Redesigning a nanobody against an actinomycete anti-sigma factor antagonist

The target, an anti-sigma factor antagonist from Actinomycetes: MTTPLEITVQHRDQAAVLAITGEIDMSNADRLRAALEAALLPDEQLVVDLTGVDYLDSSGLAVLLPQARRLRVLASAMLRKTLTVGGLTALTDVEFR

The starting nanobody (numbered sequentially, as is the target): EVQLVESGGGLVQPGGSLRLSCAASGRTSDIYYMAWFRQAPGQEREFVAGILWDVDVKLYADSVRGRFTNSRDNSKNTLYLQMNSLRAEDTAVYYCAAITDSRRGGFYLSPYYDYWGQGTLVTVSS

Predicted complex (target, then binder):
Amino acid sequence: MTTPLEITVQHRDQAAVLAITGEIDMSNADRLRAALEAALLPDEQLVVDLTGVDYLDSSGLAVLLPQARRLRVLASAMLRKTLTVGGLTALTDVEFR
Amino acid sequence: EVQLVESGGGLVQPGGSLRLSCAASGRTSDIYYMAWFRQAPGQEREFVAGILWDVDVKLYADSVRGRFTNSRDNSKNTLYLQMNSLRAEDTAVYYCAAITDSRRGGFYLSPYYDYWGQGTLVTVSS
Repeated sequence: MTTPLEITVQHRDQAAVLAITGEIDMSNADRLRAALEAALLPDEQLVVDLTGVDYLDSSGLAVLLPQARRLRVLASAMLRKTLTVGGLTALTDVEFR
Repeated sequence: EVQLVESGGGLVQPGGSLRLSCAASGRTSDIYYMAWFRQAPGQEREFVAGILWDVDVKLYADSVRGRFTNSRDNSKNTLYLQMNSLRAEDTAVYYCAAITDSRRGGFYLSPYYDYWGQGTLVTVSS
């Protein structure tokens, strides 16, 4: 059984926003990676909106970290420790809400 | 080469439902991304919903979130769009599109799609 993951996209003001809702773990991390790769454009940053994500483990971090220089991240405060200890906040802008 | 044929459009009242189909034929094993776009009169084509074919990841425009659902049959040759809670602003010609080259970003941008169907009209009106 795959953990539910909902992904939406909007493109405004020359930026795409990929909004994710649900939980990210080993069962669906490949789906997140595929969505990121499909959304990214050369020489553009992608906004990844994780404010609807209330759990993200090391498999989710492994998807985000290689792309960090091409991302700007919005996240809920619930992910602050995970993203800080996991190193994402050192590599790119992460805004907590 | 890939050929795409849409069907299922029609006239429906606000709040109603409609199911669109897109039959793919030809070199369907080459499909990377497949999507629905729509175009209302005087507007540009806009992304509605898509599937990342190999991993069966479903993606939606924010404007249709929770109302539209993508799916495909077991053979991977037909893409469906279930449209619920239809609104007047959903009135448009709906197009099926596919990308068959190497994976590219920008799945939400119509110029990045290689193949297009002829479109099916959806009218939401009282």

All structures and outcomes here are computed predictions about the binding interface, not measurements.

Trial 1. The first replacement is Val57→Ser in the binder's CDR2, where valine rests against Arg31 on a target helix. Once it is made, the binder is predicted to grip the target more loosely than the running best, for now the starting design. Serine only grazes the target's Arg31 and Ala34, and binder Phe107 loses touch with the target's Val9 and Leu18. Valine's nonpolar branches probably make a better cushion for the arginine's long stem.

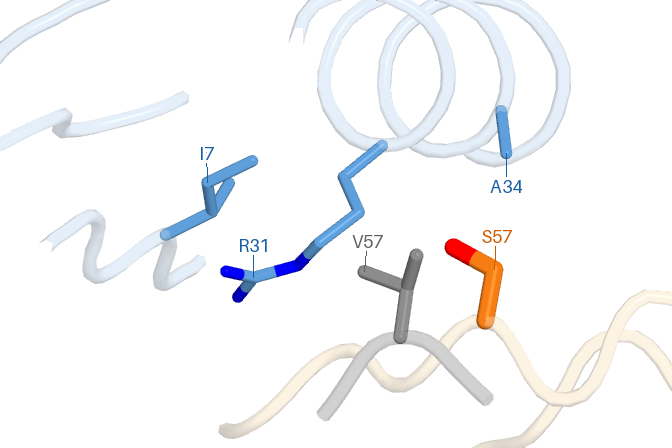
Val57→Ser near target Ile7, Arg31 and Ala34, with the old side chain in gray, the new one in orange and target residues in blue. In every panel, a dashed line is a polar contact in that particular model; the text goes by what most predictions agree on, which may be fewer bonds.

Trial 2. Next is Tyr108→Ile in CDR3. The tyrosine lies against the target's Val9, His11, Ala16 and Ala39, and hydrogen-bonds to the Ala39 backbone. Predicted engagement of the target wanes sharply. Of those partners, isoleucine keeps only Val9, and neighboring Phe107 again loses some of its packing. A short, branched side chain seems unable to span a patch running from the target's strands to its helix.

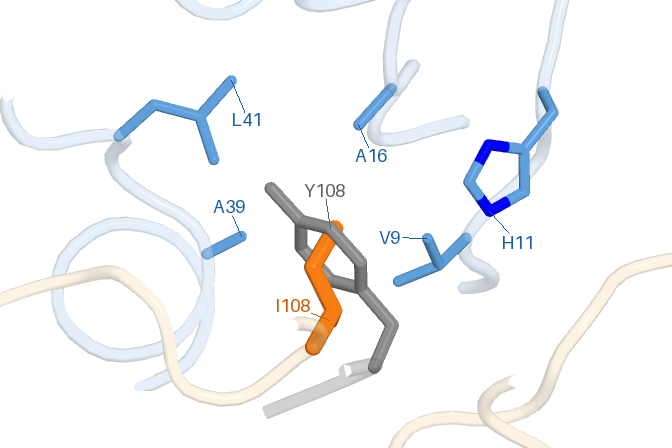
Tyr108→Ile with target Val9, His11, Ala16, Ala39 and Leu41.

Trial 3. The same tyrosine, bridging the target's Val9 and Ala39, undergoes Tyr108→Trp. As long as this is included, the binder is expected to outbind the running best, so it is carried forward. Tryptophan covers the target's Val9, Ala16 and Ala39, giving up the His11 contact and the tyrosine's hydrogen bond, while binder Gly106 gains a backbone bond to Ala39. A broad aromatic face appears to matter more here than a hydroxyl.

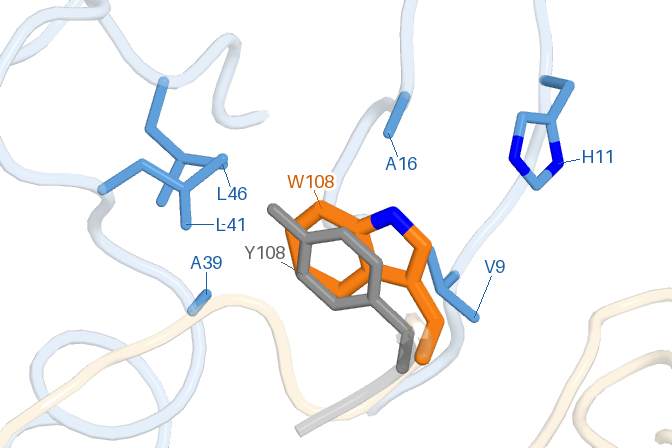
Tyr108→Trp with target Val9, His11, Ala16, Ala39, Leu41 and Leu46.

Trial 4. Val57→Trp returns to the CDR2 valine that leans on the target's Arg31. In a word, the prediction is worse, and by a wide margin. The complex cannot be modelled with confidence, so there are no new contacts to trust. Tryptophan may simply be too bulky for a spot where serine seemed to offer too little.

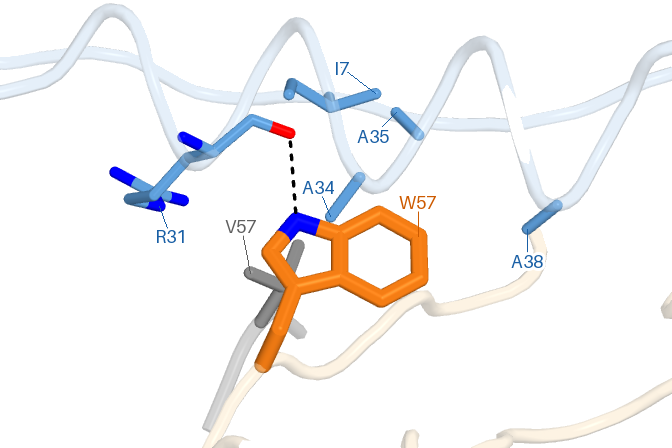
Val57→Trp with target Ile7, Arg31, Ala34, Ala35 and Ala38.

Trial 5. Leu52→Pro alters a CDR2 residue that sits on the target's helical Ala34 and Ala38. After this replacement, the binder shows a large loss in predicted affinity relative to the running best. Proline makes no lasting contact, and backbone hydrogen bonds disappear between binder Tyr60 and target Ile7 and between binder Gly106 and target Ala39. Its ring probably both falls short of the helix and distorts the binder's backbone.

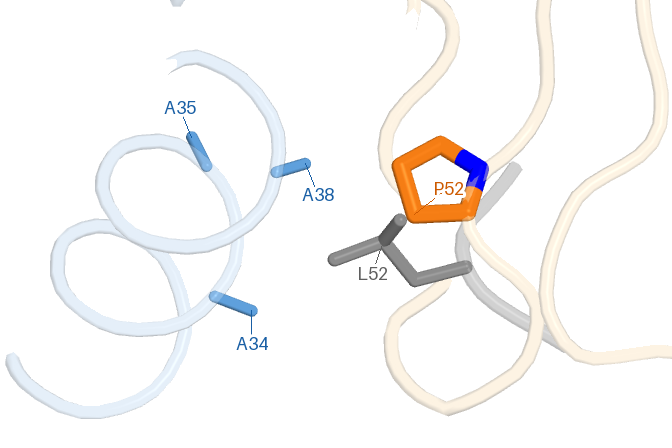
Leu52→Pro with target Ala34, Ala35 and Ala38.

Trial 6. Leu52→Ile swaps the same leucine, resting on the target's Ala34 and Ala38, for its isomer. With it in place, the binder is predicted to grip more tightly, and this becomes the running best. Isoleucine keeps both alanine contacts. The backbone of binder Val55 now hydrogen-bonds to target Arg31, and binder Trp108 reaches target His11. Branching closer to the backbone may seat the side chain more snugly on this shallow, nonpolar surface.

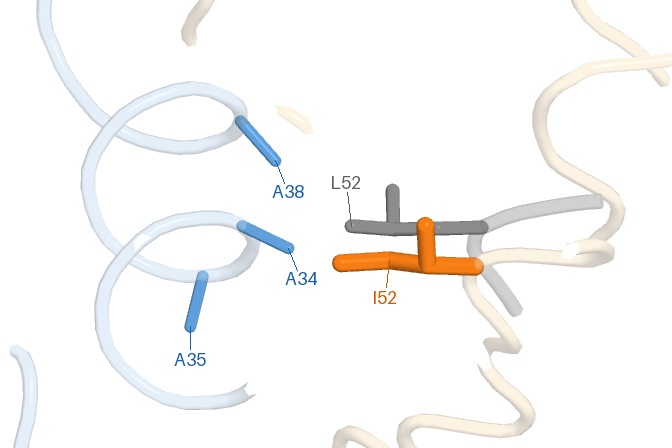
Leu52→Ile with target Ala34, Ala35 and Ala38.

Trial 7. Val57→Ser is tried again, now alongside Ile52 and Trp108, with the valine still against the target's Arg31. Modelled engagement drops steeply compared with the running best. This time serine touches Arg31 and hydrogen-bonds to its backbone, while binder Val55 loses its own bond to that residue. The contacts do not explain the size of the drop, but both serine trials suggest that a small polar group cannot stand in for valine.

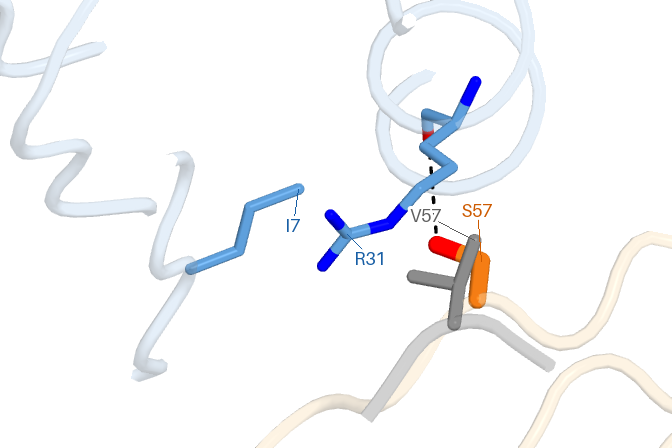
Val57→Ser with target Ile7 and Arg31.

Trial 8. Val55→Ala trims a CDR2 residue whose backbone hydrogen-bonds to the target's Arg31. With alanine included, the binder is expected to track the running best closely, and Val55 stays. The bond is gone, and alanine just brushes the target's Ala34. That bond therefore seems to contribute little, which makes it an unlikely explanation for the two preceding results.

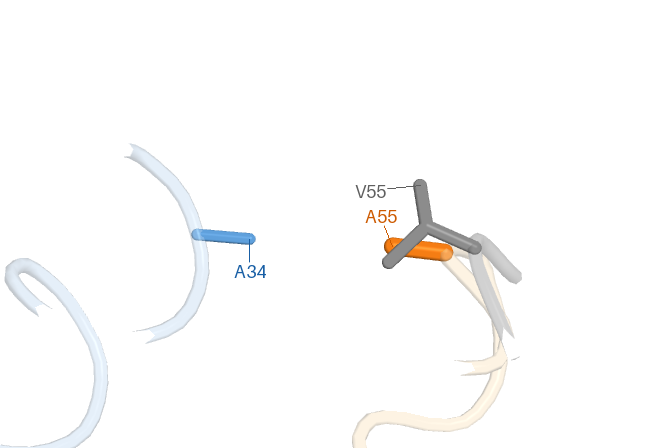
Val55→Ala beside target Ala34.

Trial 9. Phe107→Glu changes a CDR3 residue nestled among the target's Val9, Leu18, Ala38 and Ala39, with a backbone hydrogen bond to Ala38. The short verdict on predicted binding is much worse. Glutamate finds no stable partner, and the binder settles in a different position, with its Lys58 bonding to the target's Val9 backbone and its Tyr60 letting go of Ile7. Burying a charge among hydrocarbon side chains is costly, which probably drives the rearrangement.

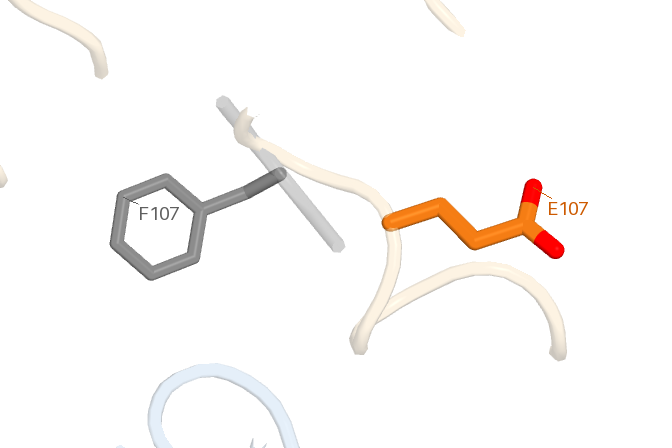
Phe107→Glu, with the old binder overlaid on the new pose and no target residue near enough to draw.

Trial 10. Val55→Asp puts a negative charge on the CDR2 residue whose backbone bonds to the target's Arg31. Afterward, predicted affinity is at parity with the running best, which is retained. Aspartate rests against the target's Ala34 and forms no salt bridge with the arginine. Since alanine is tolerated too, this position probably lies at the rim, where side-chain chemistry counts for little.

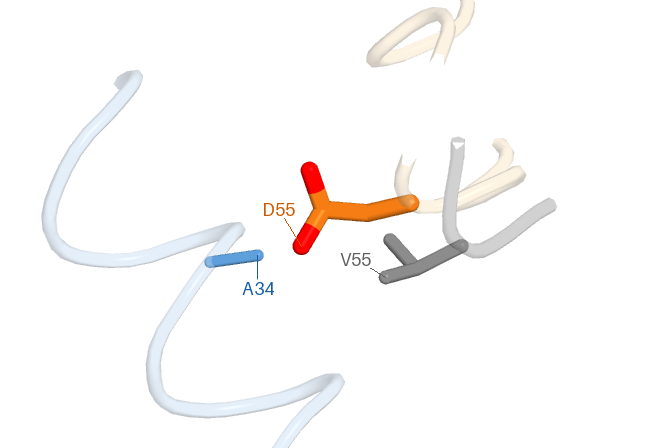
Val55→Asp beside target Ala34.

Trial 11. Tyr112→Arg replaces a CDR3 ring that touches Leu41 in a target loop. Once this is done, the binder should, by prediction, hold on about as tightly as the running best, so it is not adopted. Arginine makes only glancing contact with Leu41. Losing most of that packing at no clear cost suggests it is peripheral.

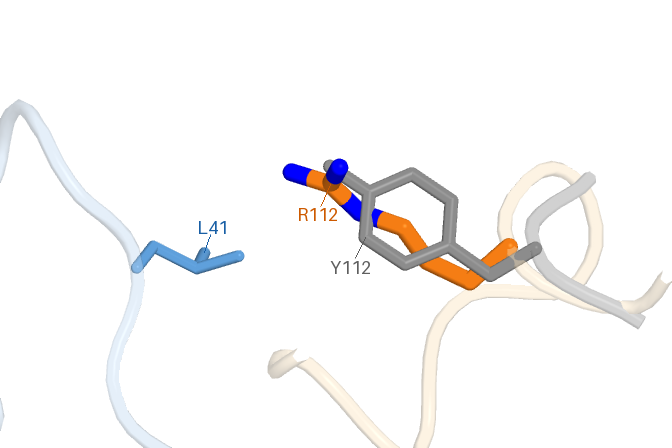
Tyr112→Arg beside target Leu41.

Trial 12. Leu59→Phe enlarges a CDR2 residue that lies against Ile7 on a target strand. Computed engagement weakens. Phenylalanine keeps Ile7 and also reaches the target's Leu18 and Ala35, but binder Tyr60 loses its backbone bond to Ile7, and binder Asp62 and Val55 lose their bonds to target Gln10 and Arg31. The ring may act as a wedge, buying side-chain contact at the expense of close backbone pairing.

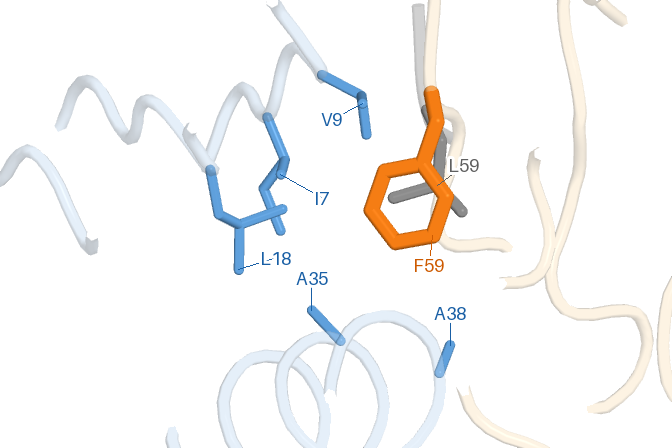
Leu59→Phe with target Ile7, Val9, Leu18, Ala35 and Ala38.

Trial 13. Gly106→Trp adds a large side chain to a CDR3 residue that forms backbone hydrogen bonds with the target's Ala38 and Ala39. As long as it is present, the binder is predicted to fall far short of the running best. Tryptophan trades those bonds for one to the target's Leu40 backbone and lies against Leu41 and Pro42, while binder Phe107 loses target Leu18 and binder Phe47 loses target Val9. Glycine's small size and flexibility probably let the loop hug the end of the helix.

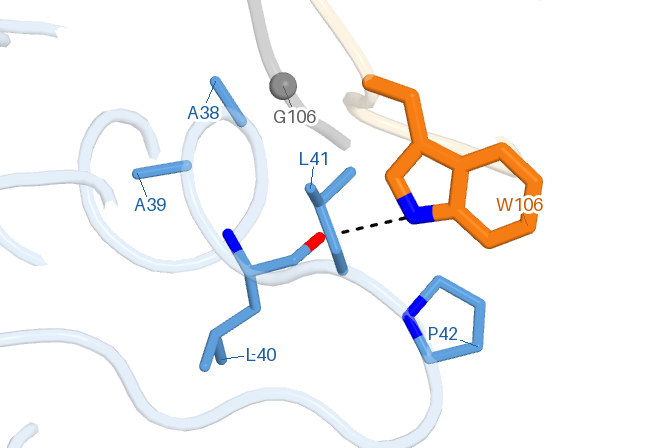
Gly106→Trp with target Ala38, Ala39, Leu40, Leu41 and Pro42.

Trial 14. Met34→Leu changes a CDR1 residue that has no consistent contact with the target. Summed up in a word, the prediction is neutral, and methionine stays. Leucine does not engage the target either, though binder Trp108 slips away from target His11. This position usually faces a nanobody's core, where a similar hydrophobic residue would plausibly change little.

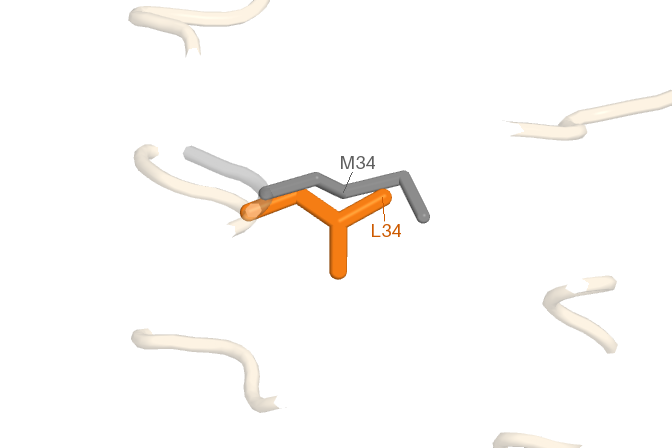
Met34→Leu, with no target residue near enough to draw.

Trial 15. Next door in CDR1, Tyr33→Ile replaces a ring that rests on the target's Ala38. After this replacement, the binder shows a gain in predicted affinity and becomes the running best. Isoleucine only skims Ala38, and binder Leu109 and Tyr112 draw back from target Leu41, so the contacts do not explain the gain. The smaller side chain might ease crowding between the binder's loops, but that is conjecture.

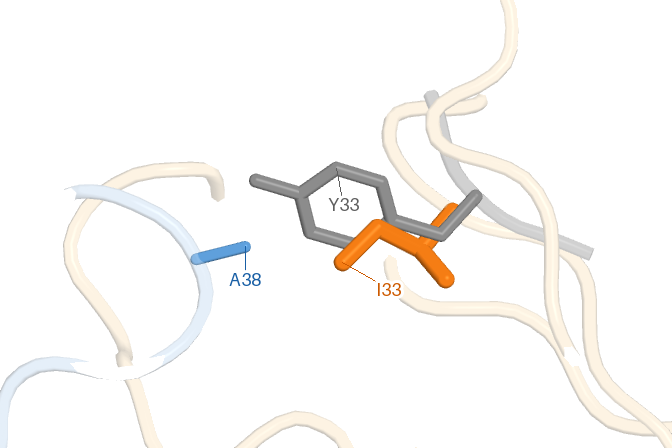
Tyr33→Ile beside target Ala38.

Trial 16. Gly105→Trp alters a CDR3 glycine that lightly brushes the target from Glu37 to Leu40. With this change, the binder is predicted to grip about as tightly as the running best, so glycine remains. Tryptophan spreads over the target's Leu40, Leu41, Pro42 and Arg70, and binder Gly106 switches a backbone bond from target Ala39 to Leu40. There appears to be room for bulk here, but little reward for covering this outlying surface.

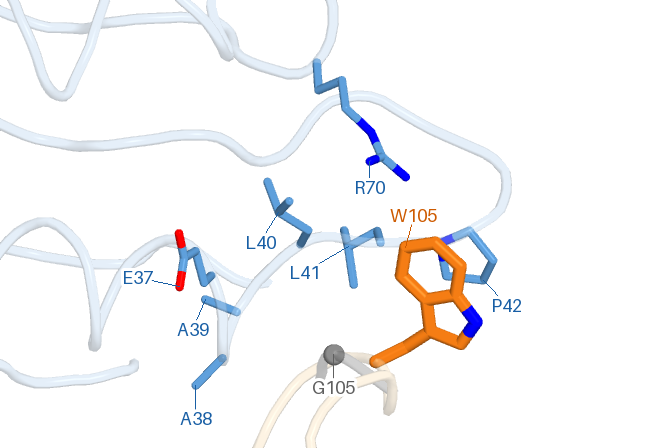
Gly105→Trp with target Glu37, Ala38, Ala39, Leu40, Leu41, Pro42 and Arg70.

Trial 17. Ile52→Phe places a ring at the CDR2 position that sits on the target's Ala34 and Ala38. Predicted engagement falls off heavily. Phenylalanine keeps both alanines and adds Ala35, and binder Asp56 even gains a salt bridge to target Arg31, so the contacts alone do not account for the loss. Given how leucine, isoleucine and proline fare, the site probably needs a precise aliphatic fit that a rigid ring cannot supply.

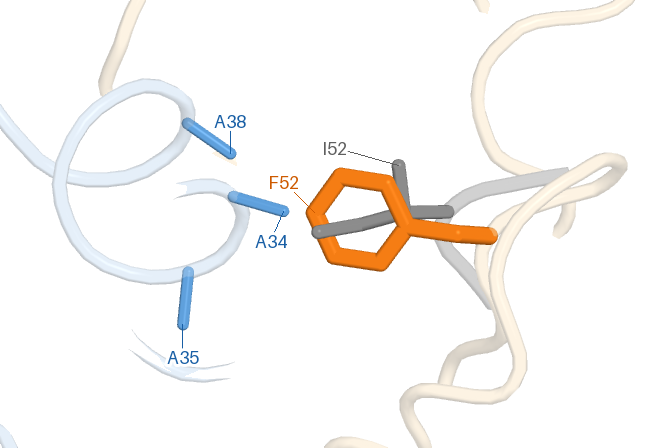
Ile52→Phe with target Ala34, Ala35 and Ala38.

Trial 18. Leu109→Lys changes a CDR3 residue that now only grazes the target's Leu41. With lysine included, the binder is expected to keep pace with the running best, and the replacement is not kept. Lysine lies against Leu41, probably using its hydrocarbon stem while its charge stays in water. Once again, contact with this target loop seems to make little difference.

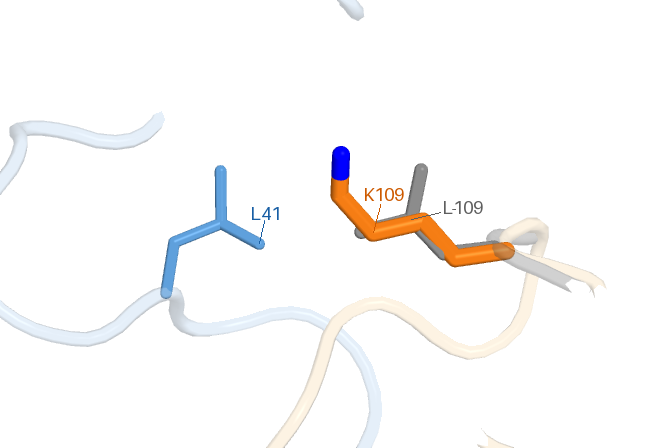
Leu109→Lys beside target Leu41.

The best design overall carries Tyr33→Ile, Leu52→Ile and Tyr108→Trp. It is predicted to bind far better than the starting nanobody, and its interface is modelled with confidence.

Its sequence: EVQLVESGGGLVQPGGSLRLSCAASGRTSDIYIMAWFRQAPGQEREFVAGIIWDVDVKLYADSVRGRFTNSRDNSKNTLYLQMNSLRAEDTAVYYCAAITDSRRGGFWLSPYYDYWGQGTLVTVSS

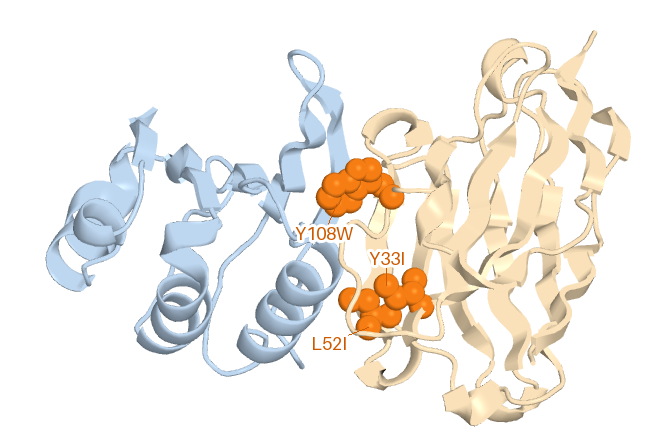
The final complex, with the target in pale blue, the binder in pale orange and side chains that differ from the start as orange spheres.

For this target, the predictions favor a binder that fills the nonpolar surface between strands and helix with aromatic rings. Binder Phe107 meets target Val9, Leu18, Ala38 and Ala39, and Trp108 covers Val9, Ala16 and Ala39. Along the helix, they favor modest aliphatic side chains: Ile52 on target Ala34 and Ala38, Val57 on Arg31, and isoleucine over tyrosine at binder position 33.

They also favor keeping the backbones close. Binder Gly106 bonds to the end of the helix, while Tyr60 and Asp62 pair with the target strand at Ile7 and Val9, flanked by Leu59. Binder Phe47 touches target Val9 and Arg65 forms a salt bridge with target Glu6, though no trial tests these framework residues directly.

The changes to avoid in the binder, by these predictions, are a charge at 107, a short branched side chain at 108, proline at 52, serine at 57, and large rings at 52, 57, 59 or 106. Positions 34, 55, 105, 109 and 112 tolerate the replacements tried without benefiting from them. Throughout, a good fit at the center is favored over extra contacts at the rim.